Biochemist: The site on flagellar protein FlgN from Anaerotignum sp. MB30-C6 is mostly helical, with greasy side chains lying among polar and charged ones. How can a 65-residue minibinder cover the former without stranding the latter away from water?

The target sequence is MAKEQKTSECIESFLNLLNNVESLHQCYQSEISRQDKLTQDYLHKLELGEVAPREKVKFTNALKRSRQDRRYYKDRLEEIQPLYEFWQNNRKVIGILQNTLGAVRKQEKYHECRVYKPRVLVQEN

The starting binder is SEAEEALEELRNALDSGGGELSKQFKKIAEMLTRWYESGEISEEEYIRKLRAVLKVFQILKEILQ

In silico complex, binder last:
């Protein structure tokens, strides 16, 4: 159809943005949890003496990398947390937009059926 | 550029508005800009999303005021 953004397409795009924030939040939390479990696995292995002397450098580097990765995801989570919490705690606003989307779609469909196709200008196909 | 115009238009609307809604929409604009600068979205998509955010802000401002 036309390439210009309809009002309905604007509302849809915005709601998709909110889903992206939710997806990122879940992704960061999951990765933090994974890194916490990995850290516990490394610490358990060290406590039980299961790290051979020739493996100590690789082990230490792996543990360091895991803690650095965890810090990265934690920082990313903290950066988006206020936005995530605001939208999660304001579902009424989302509901208003969803209702508005429905009403706008109905109006746009009505206008398309009445005036969309020129009857005079174009008979190319 | 068209991207700079879209961002400026959004920023002007958000600055003239007040309160928590405007503040949250500024955070959305910052997030979109980071996505564009990192290459996660194209310039065309960035412009479209900036304009969508502006439109939604205007609608919500009217409904909630």
């Amino acid at each position: 159809m036309a390439k210009e953004q309809k009002t309905s397409e604007c509302i849809e795009s915005f709601l998709n943005l909110l889903n992206n924030v939710e997806s990122l939040h879940q992704c960061y939390q999951s990765e933090i949890s994974r890194q916490d479990k990995l850290t516990q696995d490394y610490l358990h292995k060290l406590e039980l003496g299961e790290v051979a002397p020739r493996e100590k450098v690789k082990f230490t580097n792996a543990l360091k990398r895991s803690r650095q990765d965890r810090r990265y995801y934690k920082d990313r989570l903290e950066e988006i947390q206020p936005l995530y919490e605001f939208w999660q705690n304001n579902r009424k606003v989302i509901g208003i937009l969803q209702n508005t989307l429905g009403a706008v779609r109905k109006q746009e469909k009505y206008h398309e059926c009445r005036v969309y196709k020129p009857r005079v200008l174009v008979q190319e196909n | 550029s068209e991207a700079e115009e879209a961002l400026e238009e959004l920023r002007n609307a958000l600055d003239s508005g007040g309160g928590e809604l405007s503040k949250q929409f500024k955070k959305i604009a910052e997030m979109l800009t980071r996505w564009y600068e990192s290459g996660e979205i194209s310039e065309e998509e960035y412009i479209r999303k900036l304009r969508a955010v502006l439109k939604v802000f205007q609608i919500l401002k009217e409904i909630l005021q």

Structural biologist: That depends on the shape and polarity of each side chain. Every structure here is computed, and each effect on binding reflects a model's judgment of the interface, not a measurement. We compare each candidate with the parent sequence, the best design up to that point.

Biochemist: Take Ala52Leu, in the binder's third helix, where alanine rests on target Cys10.

Structural biologist: It is a poorer predicted binder. Leucine keeps Cys10 and reaches target Ser13, but binder Arg48 loses its packing on target Gln5, and binder Val56 leaves target Ile11. Despite gains elsewhere, the added bulk may unsettle its neighbors.

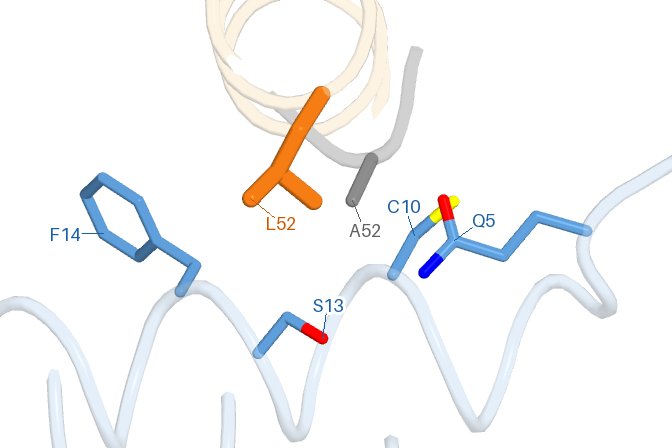
Ala52Leu with the old side chain in gray, the new in orange, and target Gln5, Cys10, Ser13 and Phe14 in blue. The close-ups each come from a single predicted structure, whose polar contacts are dashed; the text counts only contacts that most of the models share.

Biochemist: In the second helix, Phe25 lies against target Phe14. What does Phe25Tyr do?

Structural biologist: Predicted binding is sharply reduced, and the model cannot place the binder reliably. Tyrosine adds only a hydroxyl, so I suspect this aromatic patch accommodates polar groups badly.

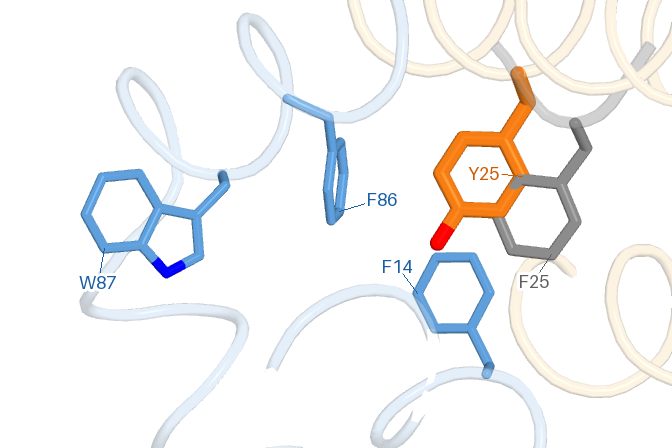
Phe25Tyr with target Phe14, Phe86 and Trp87.

Biochemist: And Gln24Lys next door, where glutamine touches target Phe86?

Structural biologist: That comes out behind in the prediction. Lysine still touches Phe86, while binder Glu20 lets go of it and binder Lys49 gains a hydrogen bond to target Ser13. Perhaps a positive charge is unwelcome here, though the contacts don't settle it.

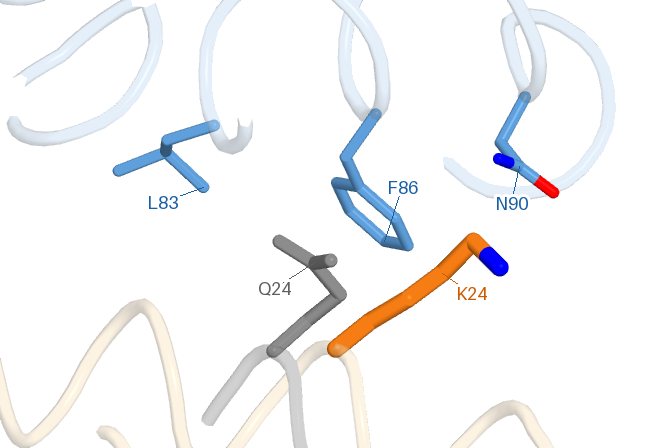
Gln24Lys near target Leu83, Phe86 and Asn90.

Biochemist: Val56, in the third helix, nestles among target Ile11, Phe14 and Leu97. How does Val56Ile fare?

Structural biologist: It is far less likely to bind, by the model, and no dependable pose emerges. Isoleucine is just one carbon larger, which suggests valine already fills the available space.

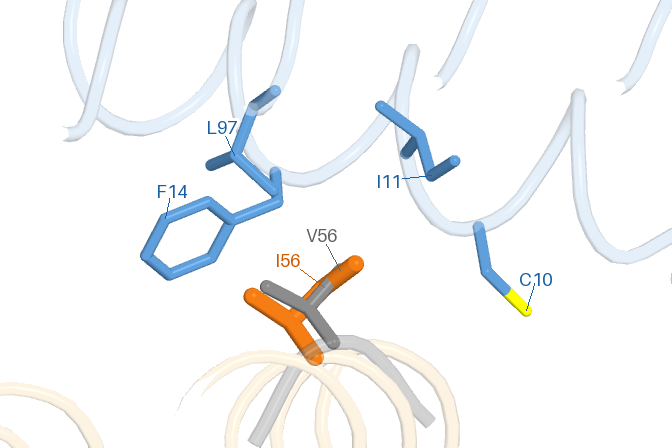
Val56Ile among target Cys10, Ile11, Phe14 and Leu97.

Biochemist: What if Gln24Leu puts a purely nonpolar side chain on target Phe86?

Structural biologist: Predicted binding is essentially unchanged, so the parent sequence stays. Leucine keeps that contact, and binder Met31 picks up target Leu83. The glutamine amide seems dispensable, but extra greasiness earns nothing.

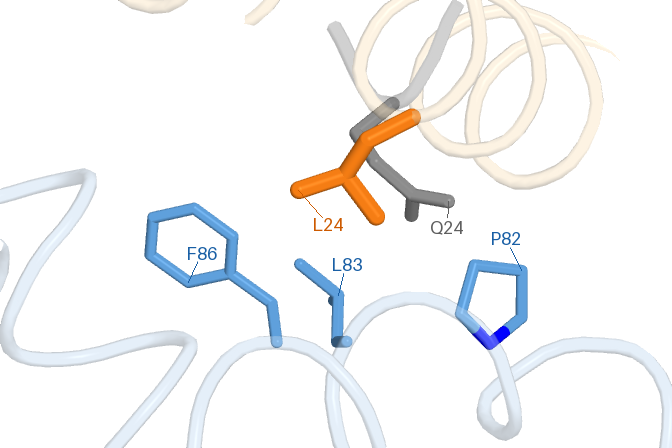
Gln24Leu beside target Pro82, Leu83 and Phe86.

Biochemist: Val56His swaps the valine against target Ile11, Phe14 and Leu97 for a ring. What follows?

Structural biologist: The mutation is predicted to diminish binding greatly, leaving the binder's placement uncertain. Imidazole is both larger and more polar, probably a bad match for a snug hydrocarbon pocket.

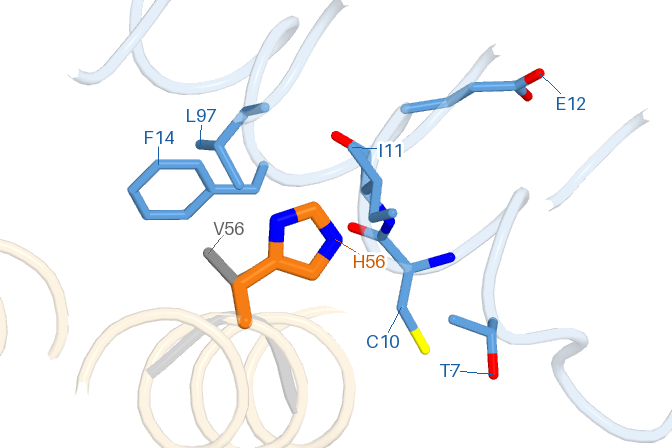
Val56His laid onto the parent's pose, with target Ile11, Phe14 and Leu97.

Biochemist: And histidine for the phenylalanine on target Phe14, Phe25His?

Structural biologist: A poorer predicted binder, though less severely so than the tyrosine version. Histidine contacts target Phe86 instead of Phe14. Both replacements bring polar atoms, so this position appears to prefer an all-carbon ring.

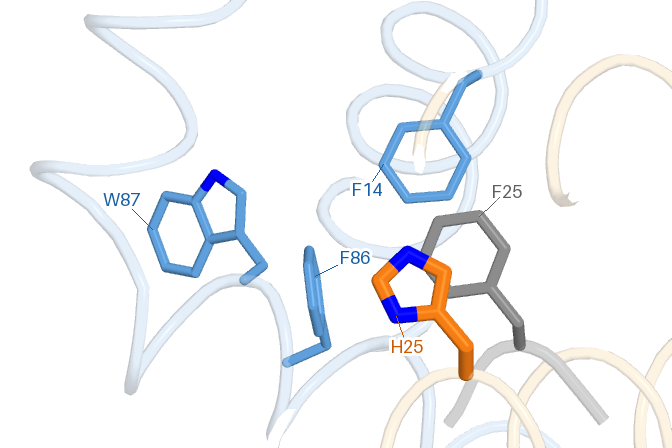
Phe25His with target Phe14, Phe86 and Trp87.

Biochemist: Leu60, in the third helix, covers target Val93 and Leu97. What about Leu60Tyr?

Structural biologist: It comes out about level, and leucine is retained. The pose shifts: tyrosine keeps Val93, gives up Leu97, meets target Phe86 and hydrogen-bonds to target Asn90. Binder Phe25 and Ile28 also reach Phe86, while Val56 loses target Ile11. The gains and losses seem to cancel.

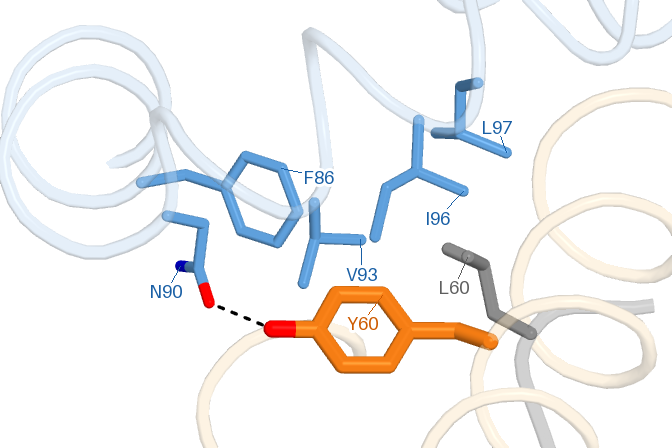
Leu60Tyr amid target Phe86, Asn90, Val93 and Leu97.

Biochemist: Suppose Leu60Ala shortens that same side chain over target Val93 and Leu97.

Structural biologist: Predicted binding falls steeply, with no trustworthy arrangement of the complex. A methyl group presumably leaves a gap where leucine or tyrosine supplies enough surface to cover the target.

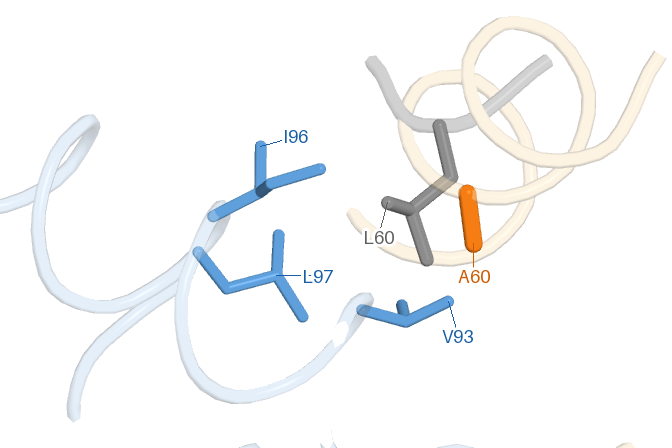
Leu60Ala opposite target Val93, Ile96 and Leu97.

Biochemist: How does Ala52Phe do in place of the alanine on target Cys10?

Structural biologist: It comes out far behind, and the model finds no convincing pose. Following leucine, this suggests that bulky hydrophobic groups fit badly here, a rigid ring especially.

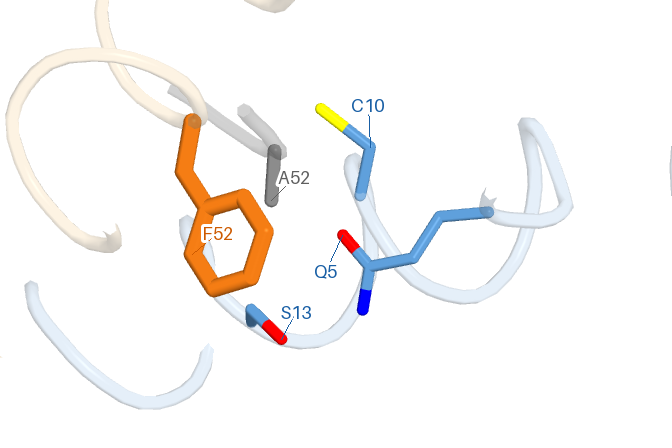
Ala52Phe near target Gln5, Cys10 and Ser13.

Biochemist: Ile28, in the second helix, bridges target Phe14 and Leu83. What happens with Ile28Arg?

Structural biologist: The candidate is much less likely to bind, by the model, and its docking is unresolved. Burying a long, charged side chain between nonpolar residues would probably cost hydration with little in return.

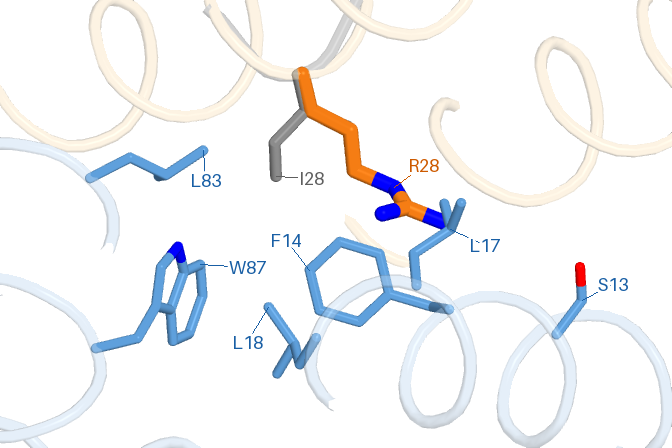
Ile28Arg laid onto the parent's pose, with target Phe14, Leu17, Leu83 and Trp87.

Biochemist: Val56Leu moves the branch point of the side chain facing target Ile11, Phe14 and Leu97. With what result?

Structural biologist: Predicted binding is heavily reduced, again without a reliable pose. Isoleucine, histidine and leucine differ in shape but all exceed valine in size, so crowding is the simplest reading.

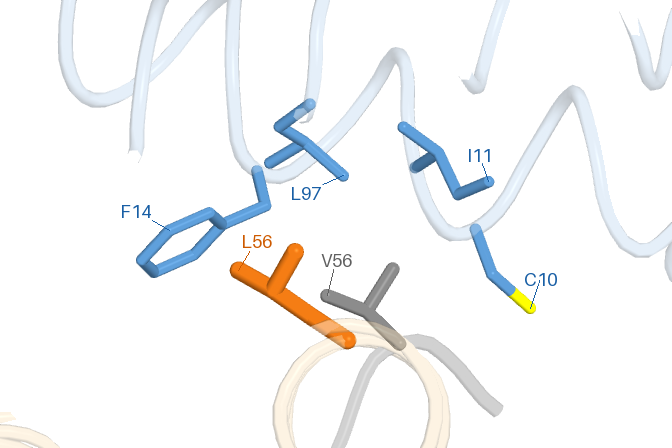
Val56Leu among target Cys10, Ile11, Phe14 and Leu97.

Biochemist: Near the end of the third helix, Ile63 touches target Ile96. What does Ile63Lys do?

Structural biologist: It is a better predicted binder and becomes the parent sequence. Lysine keeps Ile96 and extends to target Thr100, while binder Val53 gains target Phe14 and binder Met31 gains target Leu83. Its hydrocarbon stem can plausibly lie along the interface edge with the charged tip in water.

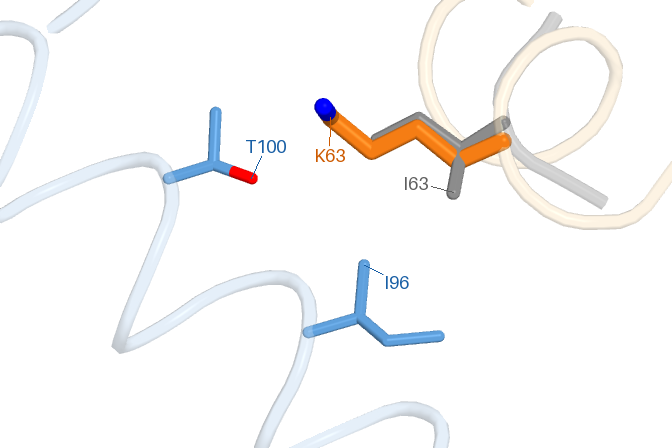
Ile63Lys beside target Ile96 and Thr100.

Biochemist: With Lys63 in place, what of Ala52Glu, where alanine still meets target Cys10?

Structural biologist: Predicted binding holds about steady, so alanine stays. Glutamate retains Cys10 and hydrogen-bonds to target Gln5 and Ser13. A longer side chain can apparently fit if it suits these polar neighbors, although the bonds may only repay the water it sheds.

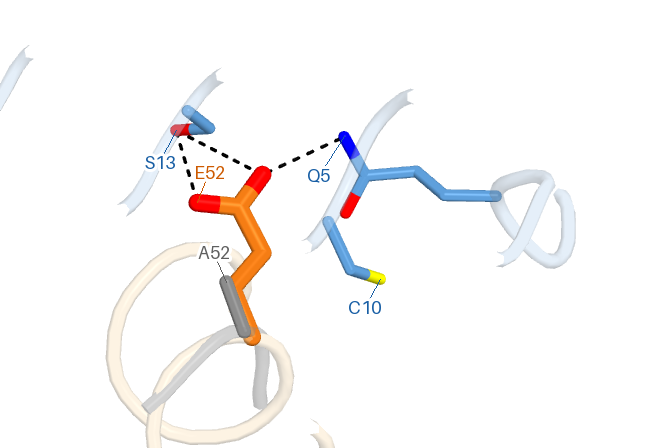
Ala52Glu with target Gln5, Cys10 and Ser13.

Biochemist: In this parent, Val56 contacts target Phe14 and Leu97. How does Val56Ile behave in that setting?

Structural biologist: It is a much poorer predicted binder here too. This time there is a pose, with isoleucine touching both residues and target Ile11 as well. Those contacts don't explain the drop, but a strained fit would agree with the other enlargements.

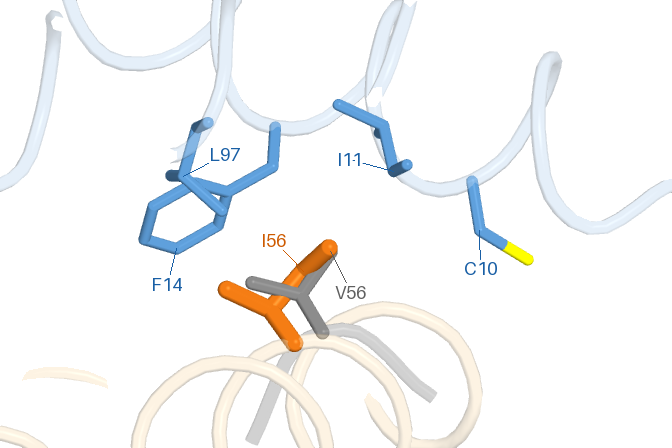
Val56Ile in the Lys63 binder, with target Ile11, Phe14 and Leu97.

Biochemist: And Gln24Met, for the glutamine on target Phe86?

Structural biologist: The prediction scarcely moves, and the mutation is not kept. Methionine touches target Leu83 as well as Phe86. The position seems to accept various uncharged side chains without rewarding added contact.

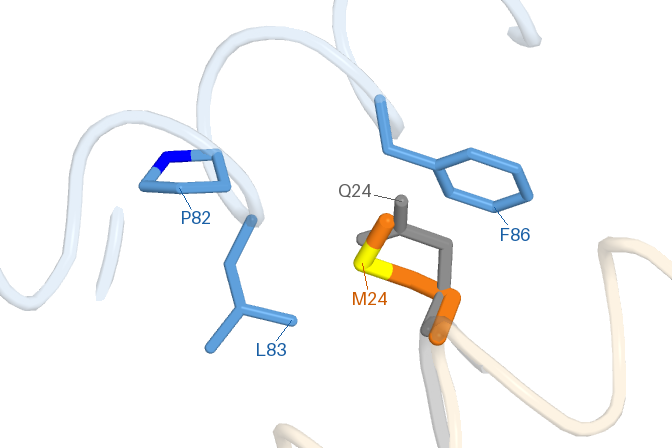
Gln24Met beside target Pro82, Leu83 and Phe86.

Biochemist: Leu21, also in the second helix, only grazes target Phe86. What about Leu21Ala?

Structural biologist: It is about as likely to bind, by the model, and leucine remains. Alanine makes no lasting contact with the target, so that glancing touch probably contributes little.

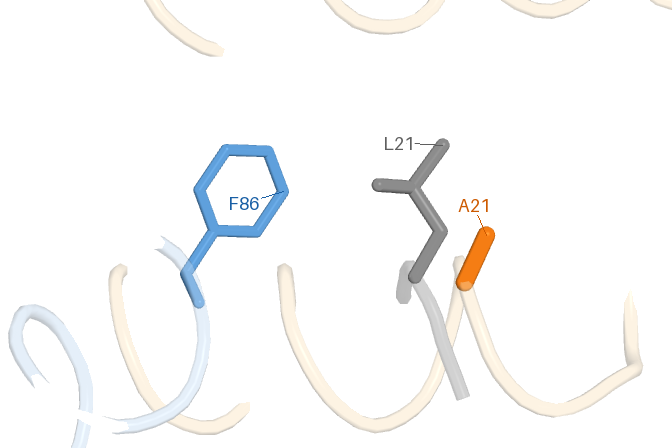
Leu21Ala near target Phe86.

Biochemist: Ala52Gly removes the methyl that rests on target Cys10. Does it matter?

Structural biologist: Predicted binding is much the same, leaving the parent sequence in place. Glycine just brushes target Gln5 and Cys10. Elsewhere, binder Lys27 forms a salt bridge with target Glu85, and binder Glu40 comes near the like-charged target Glu79. The methyl appears to be no essential anchor.

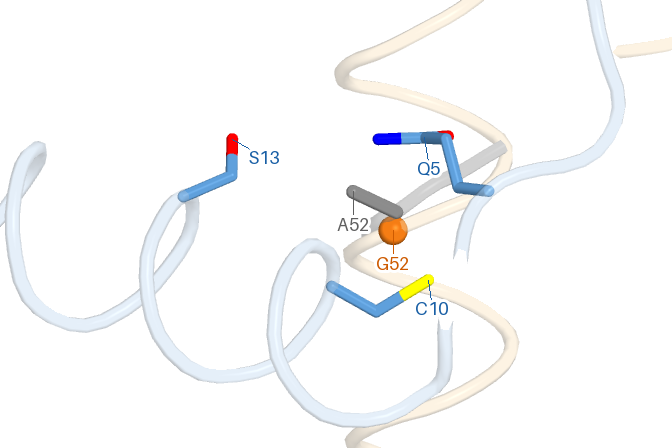
Ala52Gly near target Gln5, Cys10 and Ser13.

Biochemist: Glu40 sits in a binder loop and has no persistent target contact in the parent. What does Glu40Arg do?

Structural biologist: It is predicted to boost binding, and it is carried forward. Arginine forms a salt bridge with target Glu79, and binder Trp35 gains target Leu83. The arginine also lies near the positive target Arg76, but pairing with the carboxylate likely outweighs that repulsion.

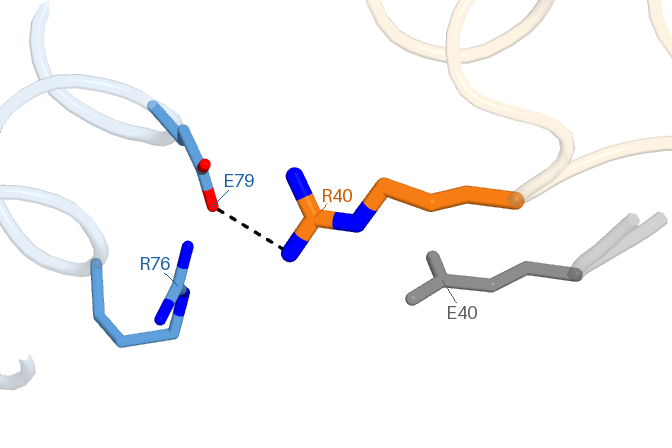
Glu40Arg with target Arg76 and Glu79.

Biochemist: Which design is best overall?

Structural biologist: The one carrying Glu40Arg/Ile63Lys. It comes out far ahead of the starting binder in the prediction, with a confidently modelled interface.

Its sequence is SEAEEALEELRNALDSGGGELSKQFKKIAEMLTRWYESGRISEEEYIRKLRAVLKVFQILKEKLQ

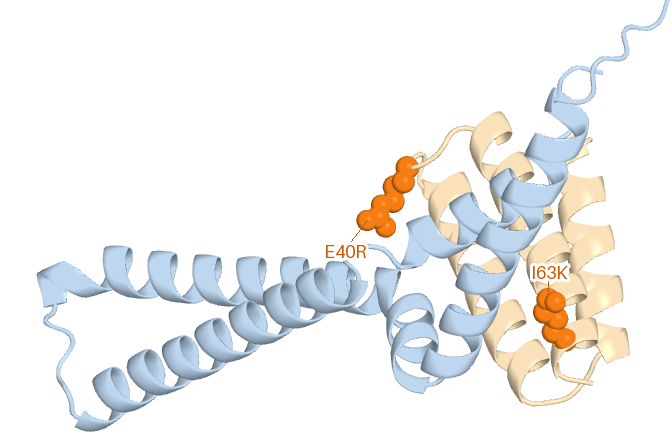
The final complex, with the target in pale blue, the binder in pale orange and the side chains that differ from the start as orange spheres.

Biochemist: So what does this target want from a binder?

Structural biologist: The predictions favor a closely fitted nonpolar center. That means binder Phe25 against target Phe14 and Phe86, Ile28 against those rings and target Leu83, a compact Val56 against target Phe14 and Leu97, and a substantial side chain such as Leu60 over target Val93. Binder Met31 and Trp35 extend this surface over target Leu83, though neither is varied here.

At the margins, they favor long, positive side chains in particular places: binder Lys63 along target Ile96 and Thr100, and Arg40 paired with target Glu79. Binder position 24 tolerates glutamine, leucine or methionine, and position 52 alanine, glycine or glutamate.

On the binder, the predictions argue against polar rings at 25, arginine at 28, lysine at 24, bulky hydrophobic groups at 52, anything larger than valine at 56, and trimming 60 to alanine.